Fitting a nanobody to the helices of a plant LYR motif protein

The chemical problem at this site is that greasy and charged side chains share a mostly helical surface, so a binder has to cover the former while leaving the latter with water or a polar partner. The target is an LYR motif-containing protein from a flowering plant, and the binder is a nanobody. All structures and binding changes here are computed, and none has been checked by experiment.

Target sequence: MAKGSGLIWATAEDLARNRPVVLSLYRQILRALNSPELPLGHAARLAKKAECRAIFIFGAEERSLHNIRDLVEAARHTLGLLNRGRLP

Starting nanobody: QVQLVESGGGVVQPGRSLRLSCAASGFTSSTLYTGWYRQAPGKQRELVARIYSLFGATNYADSVKGRFTISRDNSKNTMYLQMNSLKPEDTAVYYCAAKLFRSGPPDGAYWGQGTQVTVSS

Predicted complex (target, then binder):
Amino acid sequence: MAKGSGLIWATAEDLARNRPVVLSLYRQILRALNSPELPLGHAARLAKKAECRAIFIFGAEERSLHNIRDLVEAARHTLGLLNRGRLP
Amino acid sequence: QVQLVESGGGVVQPGRSLRLSCAASGFTSSTLYTGWYRQAPGKQRELVARIYSLFGATNYADSVKGRFTISRDNSKNTMYLQMNSLKPEDTAVYYCAAKLFRSGPPDGAYWGQGTQVTVSS
């Protein structure tokens, strides 16, 4: 399955380059969840933070370049929604 | 084996609605996203709608916003695309897709075989 086209494994260099980006997005999402502009009570904010933490822990195990890129894109998209006061 | 099977395509008149279904099976890990893409003849495959695991956030192509709605029934491992106010430019083969954490085919996503949607007078 990895043989042929498409799936490209991240090198240690790729992972090191991506770590600060991922950590920055993680911190920004957690901060955005505290915004009083979001229609969330205290308990809902804690639940969303726990959900975010679990997803990012899961994503930290990713080793495919394509999958890592898509994880970063998903985080950026979600952060954009939160910064505009929108929540799914 | 990861399998995605689309259904619900057909031929309809402009202004009508269709609902597409995508039955999923064989997932070996959690999803990053599931979604719908489409490809018209001679064009590149394009995003229609995507729903991310992170908070259920949705992302829609501008051309379908307000007309199409993606949803998921996790108890049935089925994803849906409700397509309202259909236009001739919506004519395409529609594919469901899933991106899984730490898993995937050569391009990183699993794809269904596609279902044809034709919108014509």

Numbering runs sequentially along each chain, without an antibody scheme. Substitutions are always in the nanobody, and each candidate is made from the running best and compared with it.

The first candidate is F55->L in CDR2, where phenylalanine touches target L33, K48, E51, C52, T78 and P88. Should it be adopted, the target is predicted to be held more tightly. Leucine gives up C52 and a backbone hydrogen bond to E51, but neighbouring binder L54 gains target F56 and A75. The smaller residue may let the loop settle, and it is carried forward.

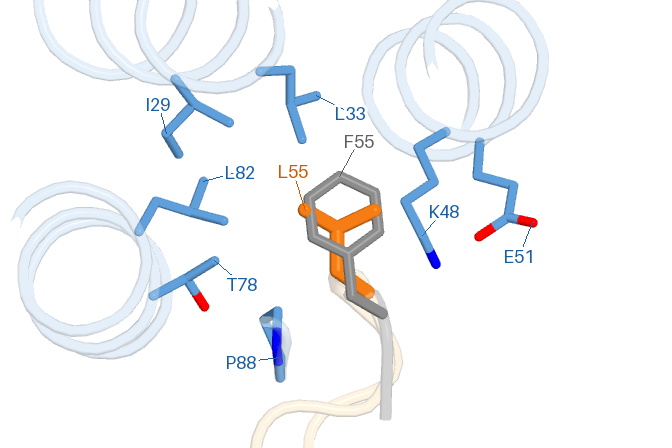
F55->L, with the old side chain gray, the new one orange, and target residues including L33, K48 and T78 blue. The close-ups each come from a single predicted structure, whose polar contacts are dashed; a bond that most other predictions lack is treated as absent in the text.

Next door, L54->F replaces a leucine lying against target C52, I55, F56, A75 and T78. Here's the takeaway: predicted binding deteriorates sharply. The ring adds target I29 and A74, while binder L55 loses target L33 and binder F101 loses target G59. Extra bulk probably displaces other parts of the interface.

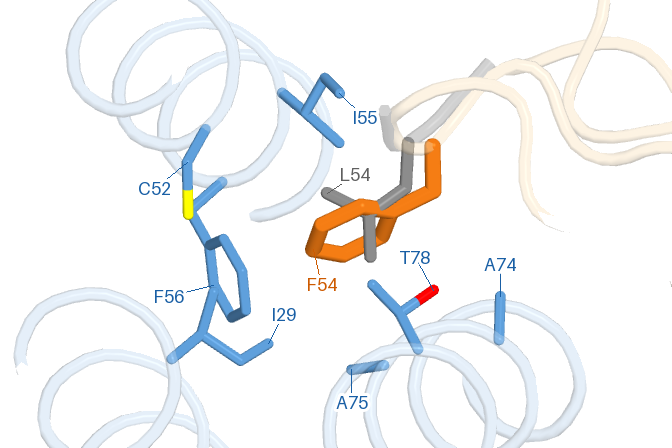
L54->F among target C52, I55, F56 and A75.

L55->Y with P105->L changes the leucine on target L33, K48 and T78, plus a CDR3 proline grazing target S5. Honestly, this mutant looks like a big step backward in the model. No reliable bound arrangement emerges, so contacts cannot tell us which substitution is responsible.

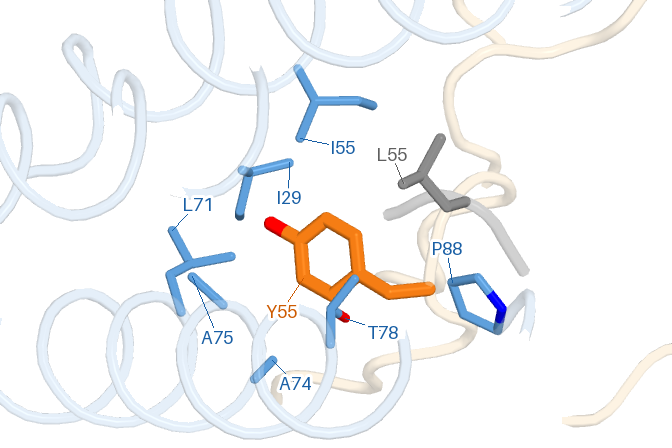
L55->Y with target I29, I55, T78 and P88.

L55->F with G108->T alters the same leucine and a CDR3 glycine that just brushes target N67. Should both be adopted, expect the target to be held far more weakly. The complex cannot be modelled with confidence. Phenylalanine alone carries a smaller penalty in the starting design, which suggests that threonine adds to the trouble.

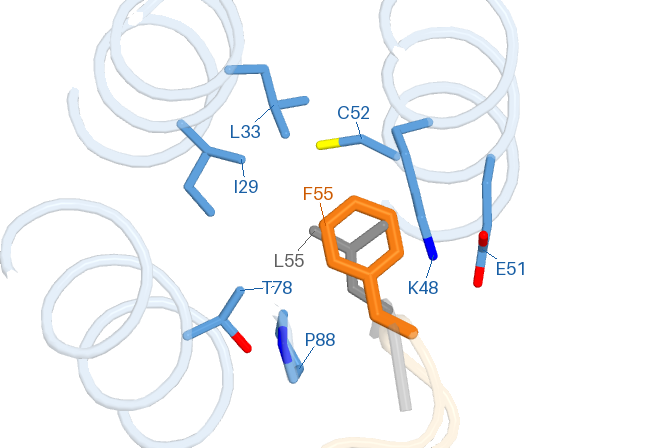
L55->F beside target L33, K48, E51 and C52.

In CDR1, L32->I reshapes a side chain touching target D70 and L71. The takeaway is that modelled binding improves. Isoleucine keeps both and adds target N67, although binder R102 loses a salt bridge to target E61. Branching nearer the backbone may suit this helix face. This becomes the running best.

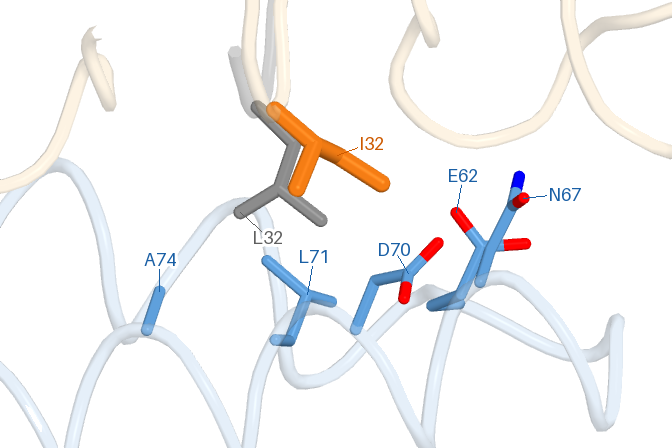
L32->I facing target N67, D70 and L71.

F101->L removes a CDR3 ring resting on target F58, G59 and L71. Honestly, the prediction looks like a wash. Leucine retains only L71, so the ring's wider coverage may contribute little. Phenylalanine stays.

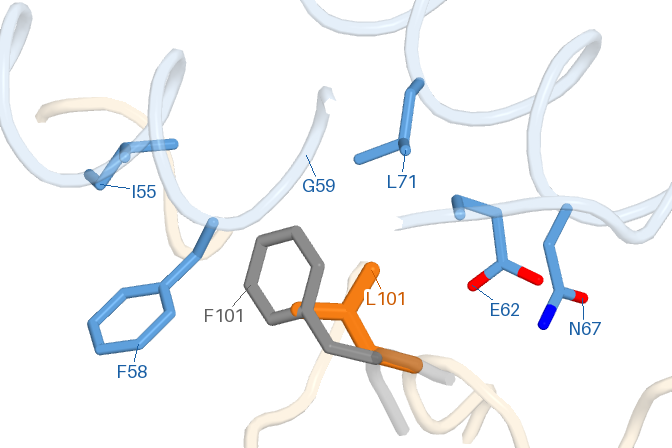
F101->L near target F58, G59 and L71.

S30->Y and D107->A change a serine skimming target F58 and an aspartate skimming target S5 and H66. With both adopted, the target is expected to be held about as tightly. Tyrosine now rests on F58 and alanine on H66, apparently without net benefit, and neither is kept.

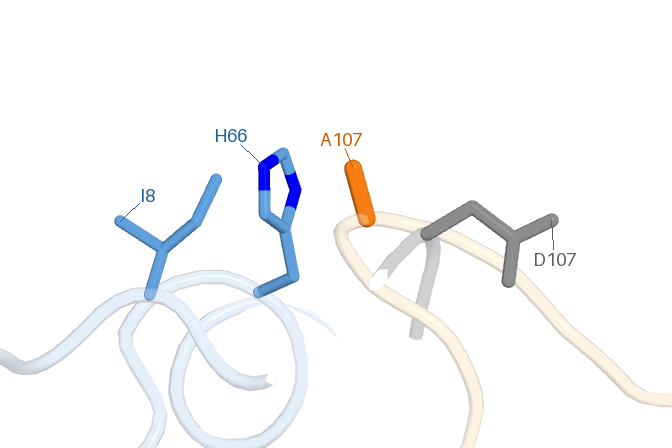
D107->A with target I8 and H66.

G108->N revisits the glycine at the edge of target N67. Here's the takeaway: computed binding holds steady. Asparagine finds no lasting partner. Binder D107 gains packing against target H66 while binder K99 loses packing against target D70, perhaps an even trade. Glycine stays.

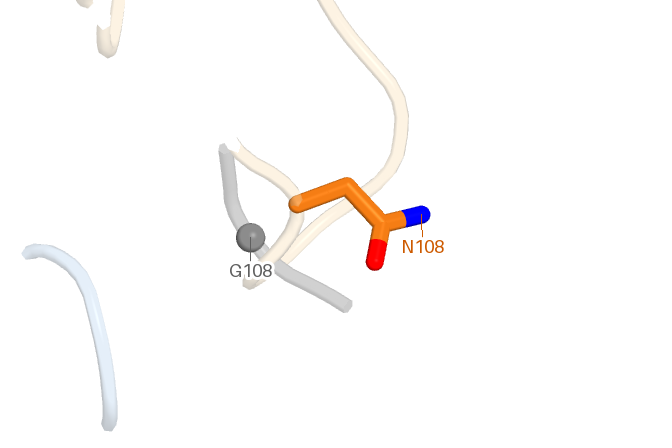
G108->N, with no target residue close enough to draw.

N59->Q lengthens a CDR2 amide lying against target H77. Honestly, the mutant looks much the same in the prediction. Glutamine keeps H77 and hydrogen bonds to target E73, but such a bond may only repay the cost of shedding water. It is not retained.

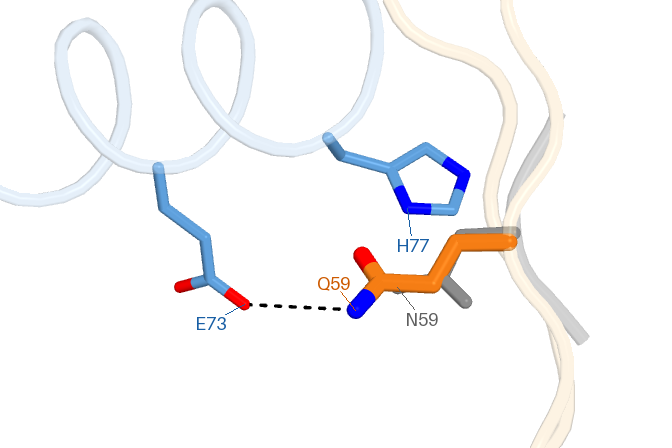
N59->Q beside target E73 and H77.

A57->M enlarges a CDR2 alanine touching target T78 and P88. Should it be adopted, the predicted hold on the target weakens. Methionine trades T78 for target A74 and H77, while binder I32, Y52 and L54 lose target D70, H77 and T78, respectively. Its gains may not cover those losses, even with binder R102's salt bridge restored.

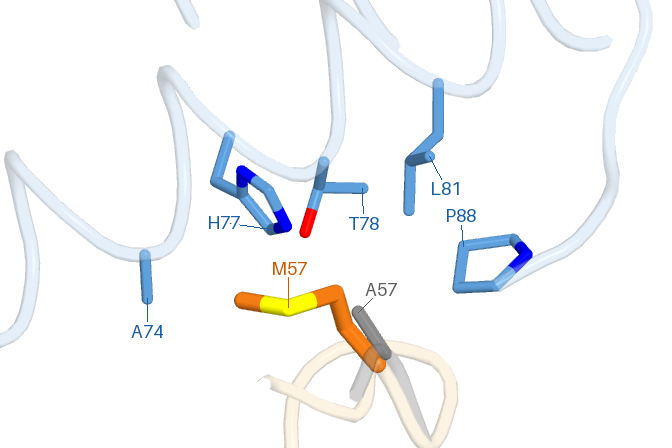
A57->M with target A74, H77, T78 and P88.

Another candidate combines I32->H, S53->W, N59->Q and F101->L. On the target, the isoleucine touches N67, D70 and L71, the serine grazes E51 and I55, the asparagine meets H77, and the phenylalanine covers F58, G59 and L71. The takeaway is a steep fall in predicted binding. Histidine loses N67, and tryptophan lands on I55 and F58. The other two substitutions are neutral alone, so suspicion falls on these new rings or on the combination.

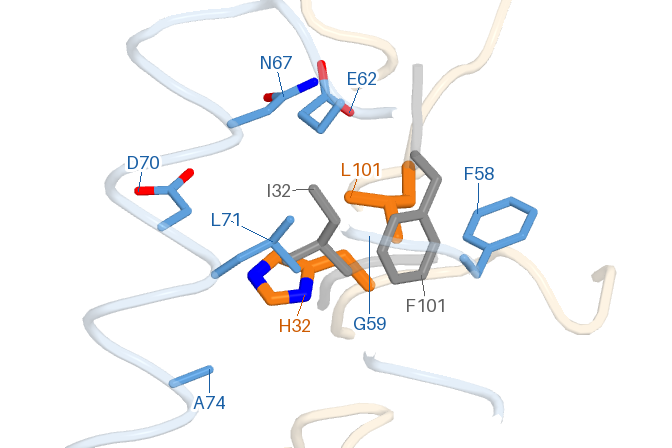
F101->L and I32->H around target F58, N67, D70 and L71.

I32->L, Y33->P, L55->F and R102->F also come together. Besides reversing the substitutions by target N67 and L33, they replace a tyrosine brushing target D70 and an arginine against target E61 and E62. Honestly, the modelled mutant looks like a major setback. It has no trustworthy placement on the target. Proline could distort CDR1, but its effect is not isolated.

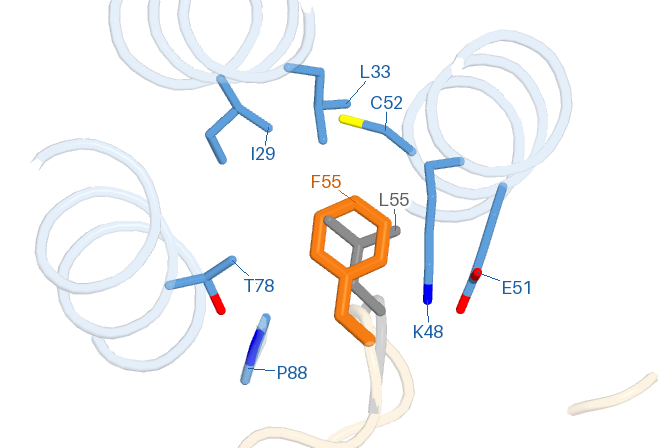
L55->F among target L33, K48, T78 and P88.

L55->F now comes alone, replacing the leucine on target L33, K48, E51, T78 and P88. If it is adopted, expect the target to be held more weakly. The ring adds target I29 and C52, but binder L54 loses C52 and F56, and binder A57 loses T78. As in the first candidate, phenylalanine seems to crowd its neighbour.

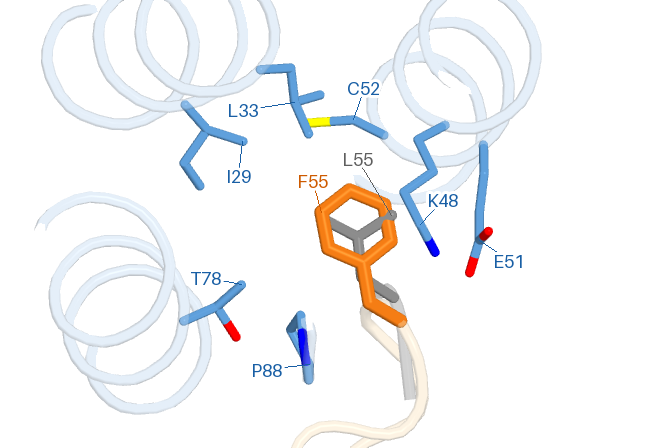
L55->F with target I29, L33, E51 and C52.

L54->S puts a small polar residue where leucine meets target C52, I55, F56, A75 and T78. Here's the takeaway: predicted binding deteriorates badly, with no dependable complex to inspect. Serine probably leaves the greasy patch unfilled, whereas phenylalanine overfills it.

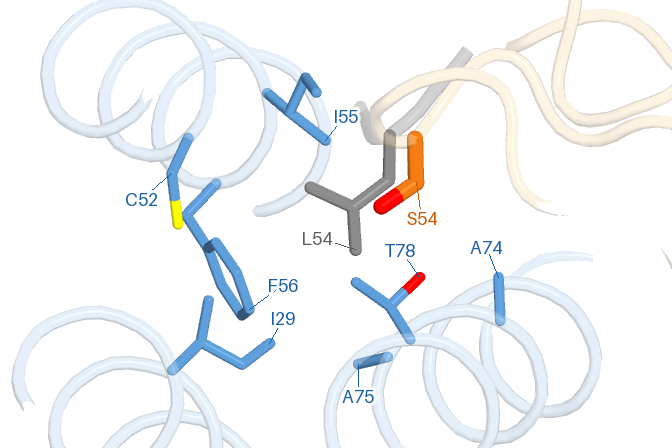
L54->S facing target C52, I55, F56 and A75.

S30->L, T34->M, A57->W and G104->D change the serine near target F58, the alanine on target T78 and P88, and a threonine and glycine without steady target partners. Honestly, this mutant looks like an improvement in the model. Leucine reaches target I55 and F58, tryptophan covers target A74, H77 and P88, and the other two still lack steady contacts. A broad ring may repay disturbed neighbours better than methionine at 57, but the credit cannot be divided. All four enter the running best.

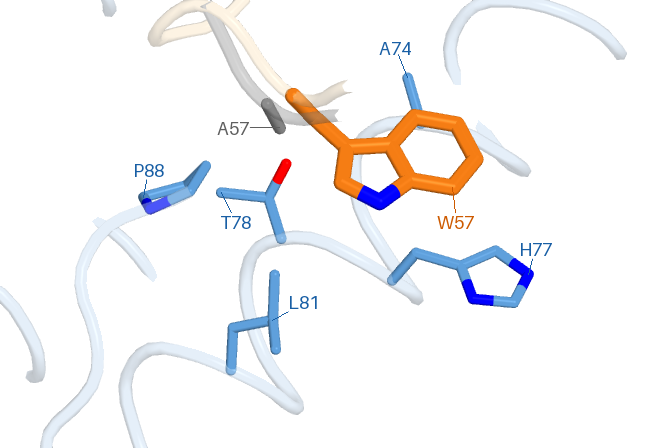
A57->W beside target A74, H77 and P88.

L100->I alters a CDR3 residue whose backbone hydrogen bonds to target N67. Should it be adopted, the target is predicted to be held much more weakly. The bond disappears, leaving only a glancing contact. Branching close to the backbone may shift the loop out of position.

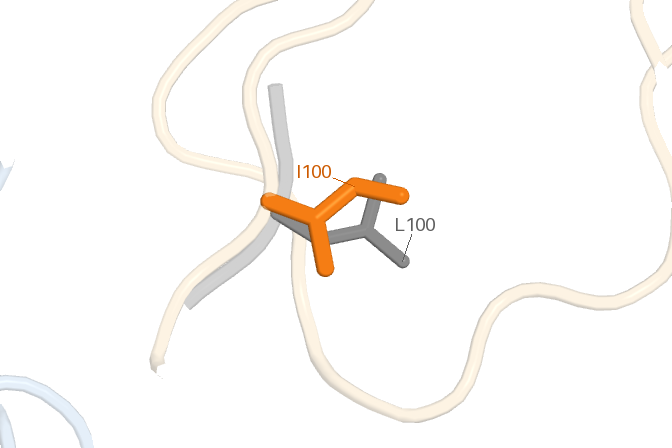
L100->I, with no target residue near enough to show.

L30->Q and D107->Y replace the leucine on target I55 and F58 and an aspartate now hydrogen bonded to target H66. The takeaway is that computed binding improves. Glutamine keeps leucine's partners, while tyrosine exchanges H66 for target I8. That new hydrophobic contact may help, though neither substitution is tried alone. Both are kept.

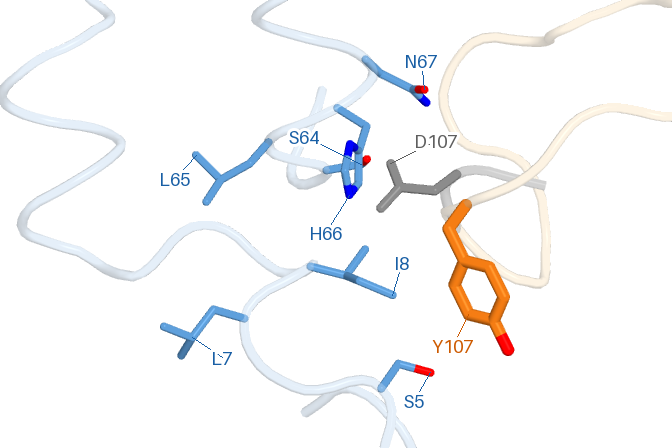
D107->Y with target I8, S64 and H66.

Back in CDR2, Y52->N and L55->T replace a tyrosine resting on target A74 and the leucine against target L33, K48 and T78. Honestly, this mutant looks like a large step backward in the prediction. Its position on the target is too uncertain for contacts to explain the result. Two smaller, more polar side chains may remove too much hydrophobic packing, though neither can be blamed alone. The running best is unchanged.

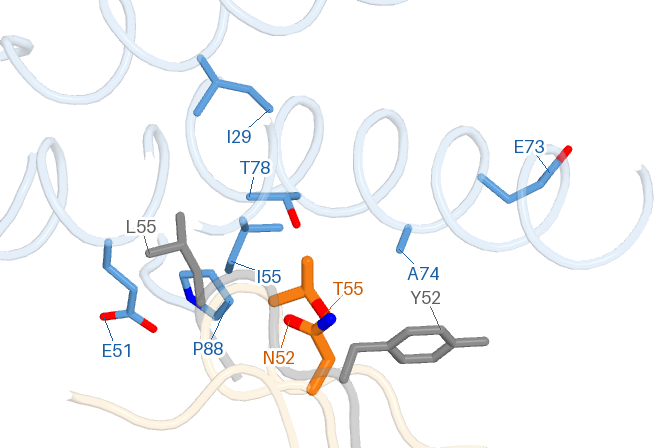
L55->T and Y52->N with target E51, A74, T78 and P88.

The best overall is the candidate that adds L30->Q and D107->Y, and it is predicted to bind far better than the start. Relative to the starting nanobody, it carries S30->Q, L32->I, T34->M, F55->L, A57->W, G104->D and D107->Y.

Final nanobody: QVQLVESGGGVVQPGRSLRLSCAASGFTSQTIYMGWYRQAPGKQRELVARIYSLLGWTNYADSVKGRFTISRDNSKNTMYLQMNSLKPEDTAVYYCAAKLFRSDPPYGAYWGQGTQVTVSS

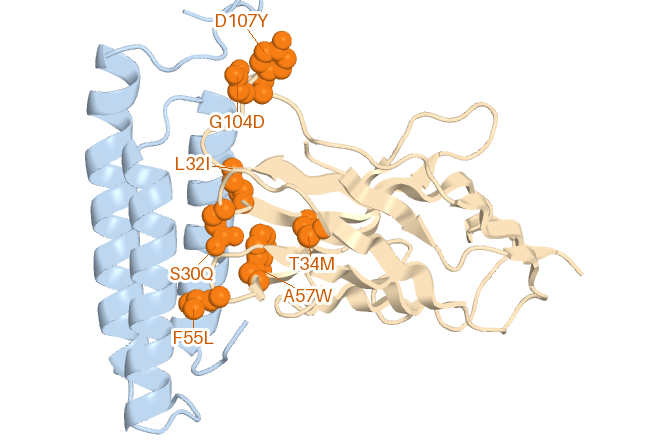
The final complex, with the target pale blue, the nanobody pale orange, and side chains that differ from the start as orange spheres.

So what does this target want? The predictions favor medium-sized aliphatic residues in CDR2, with binder L54 against target C52, I55, F56 and A75, and binder L55 against target L33, K48 and T78. They also favor isoleucine at binder 32, beside target N67. Binder W57 over target H77 and P88, Q30 on target F58, and Y107 on target I8 have support only as parts of combinations.

On the polar side, the favored design pairs binder K99 and R102 with target D70 and E61, though neither charge is varied alone, and preserves the backbone bond from binder L100 to target N67. Binder 101 accepts phenylalanine or leucine against target L71. The predictions argue against phenylalanine at binder 54 or 55, serine at 54, methionine at 57 and isoleucine at 100. Whenever a side chain gains contacts here, check what its neighbours give up.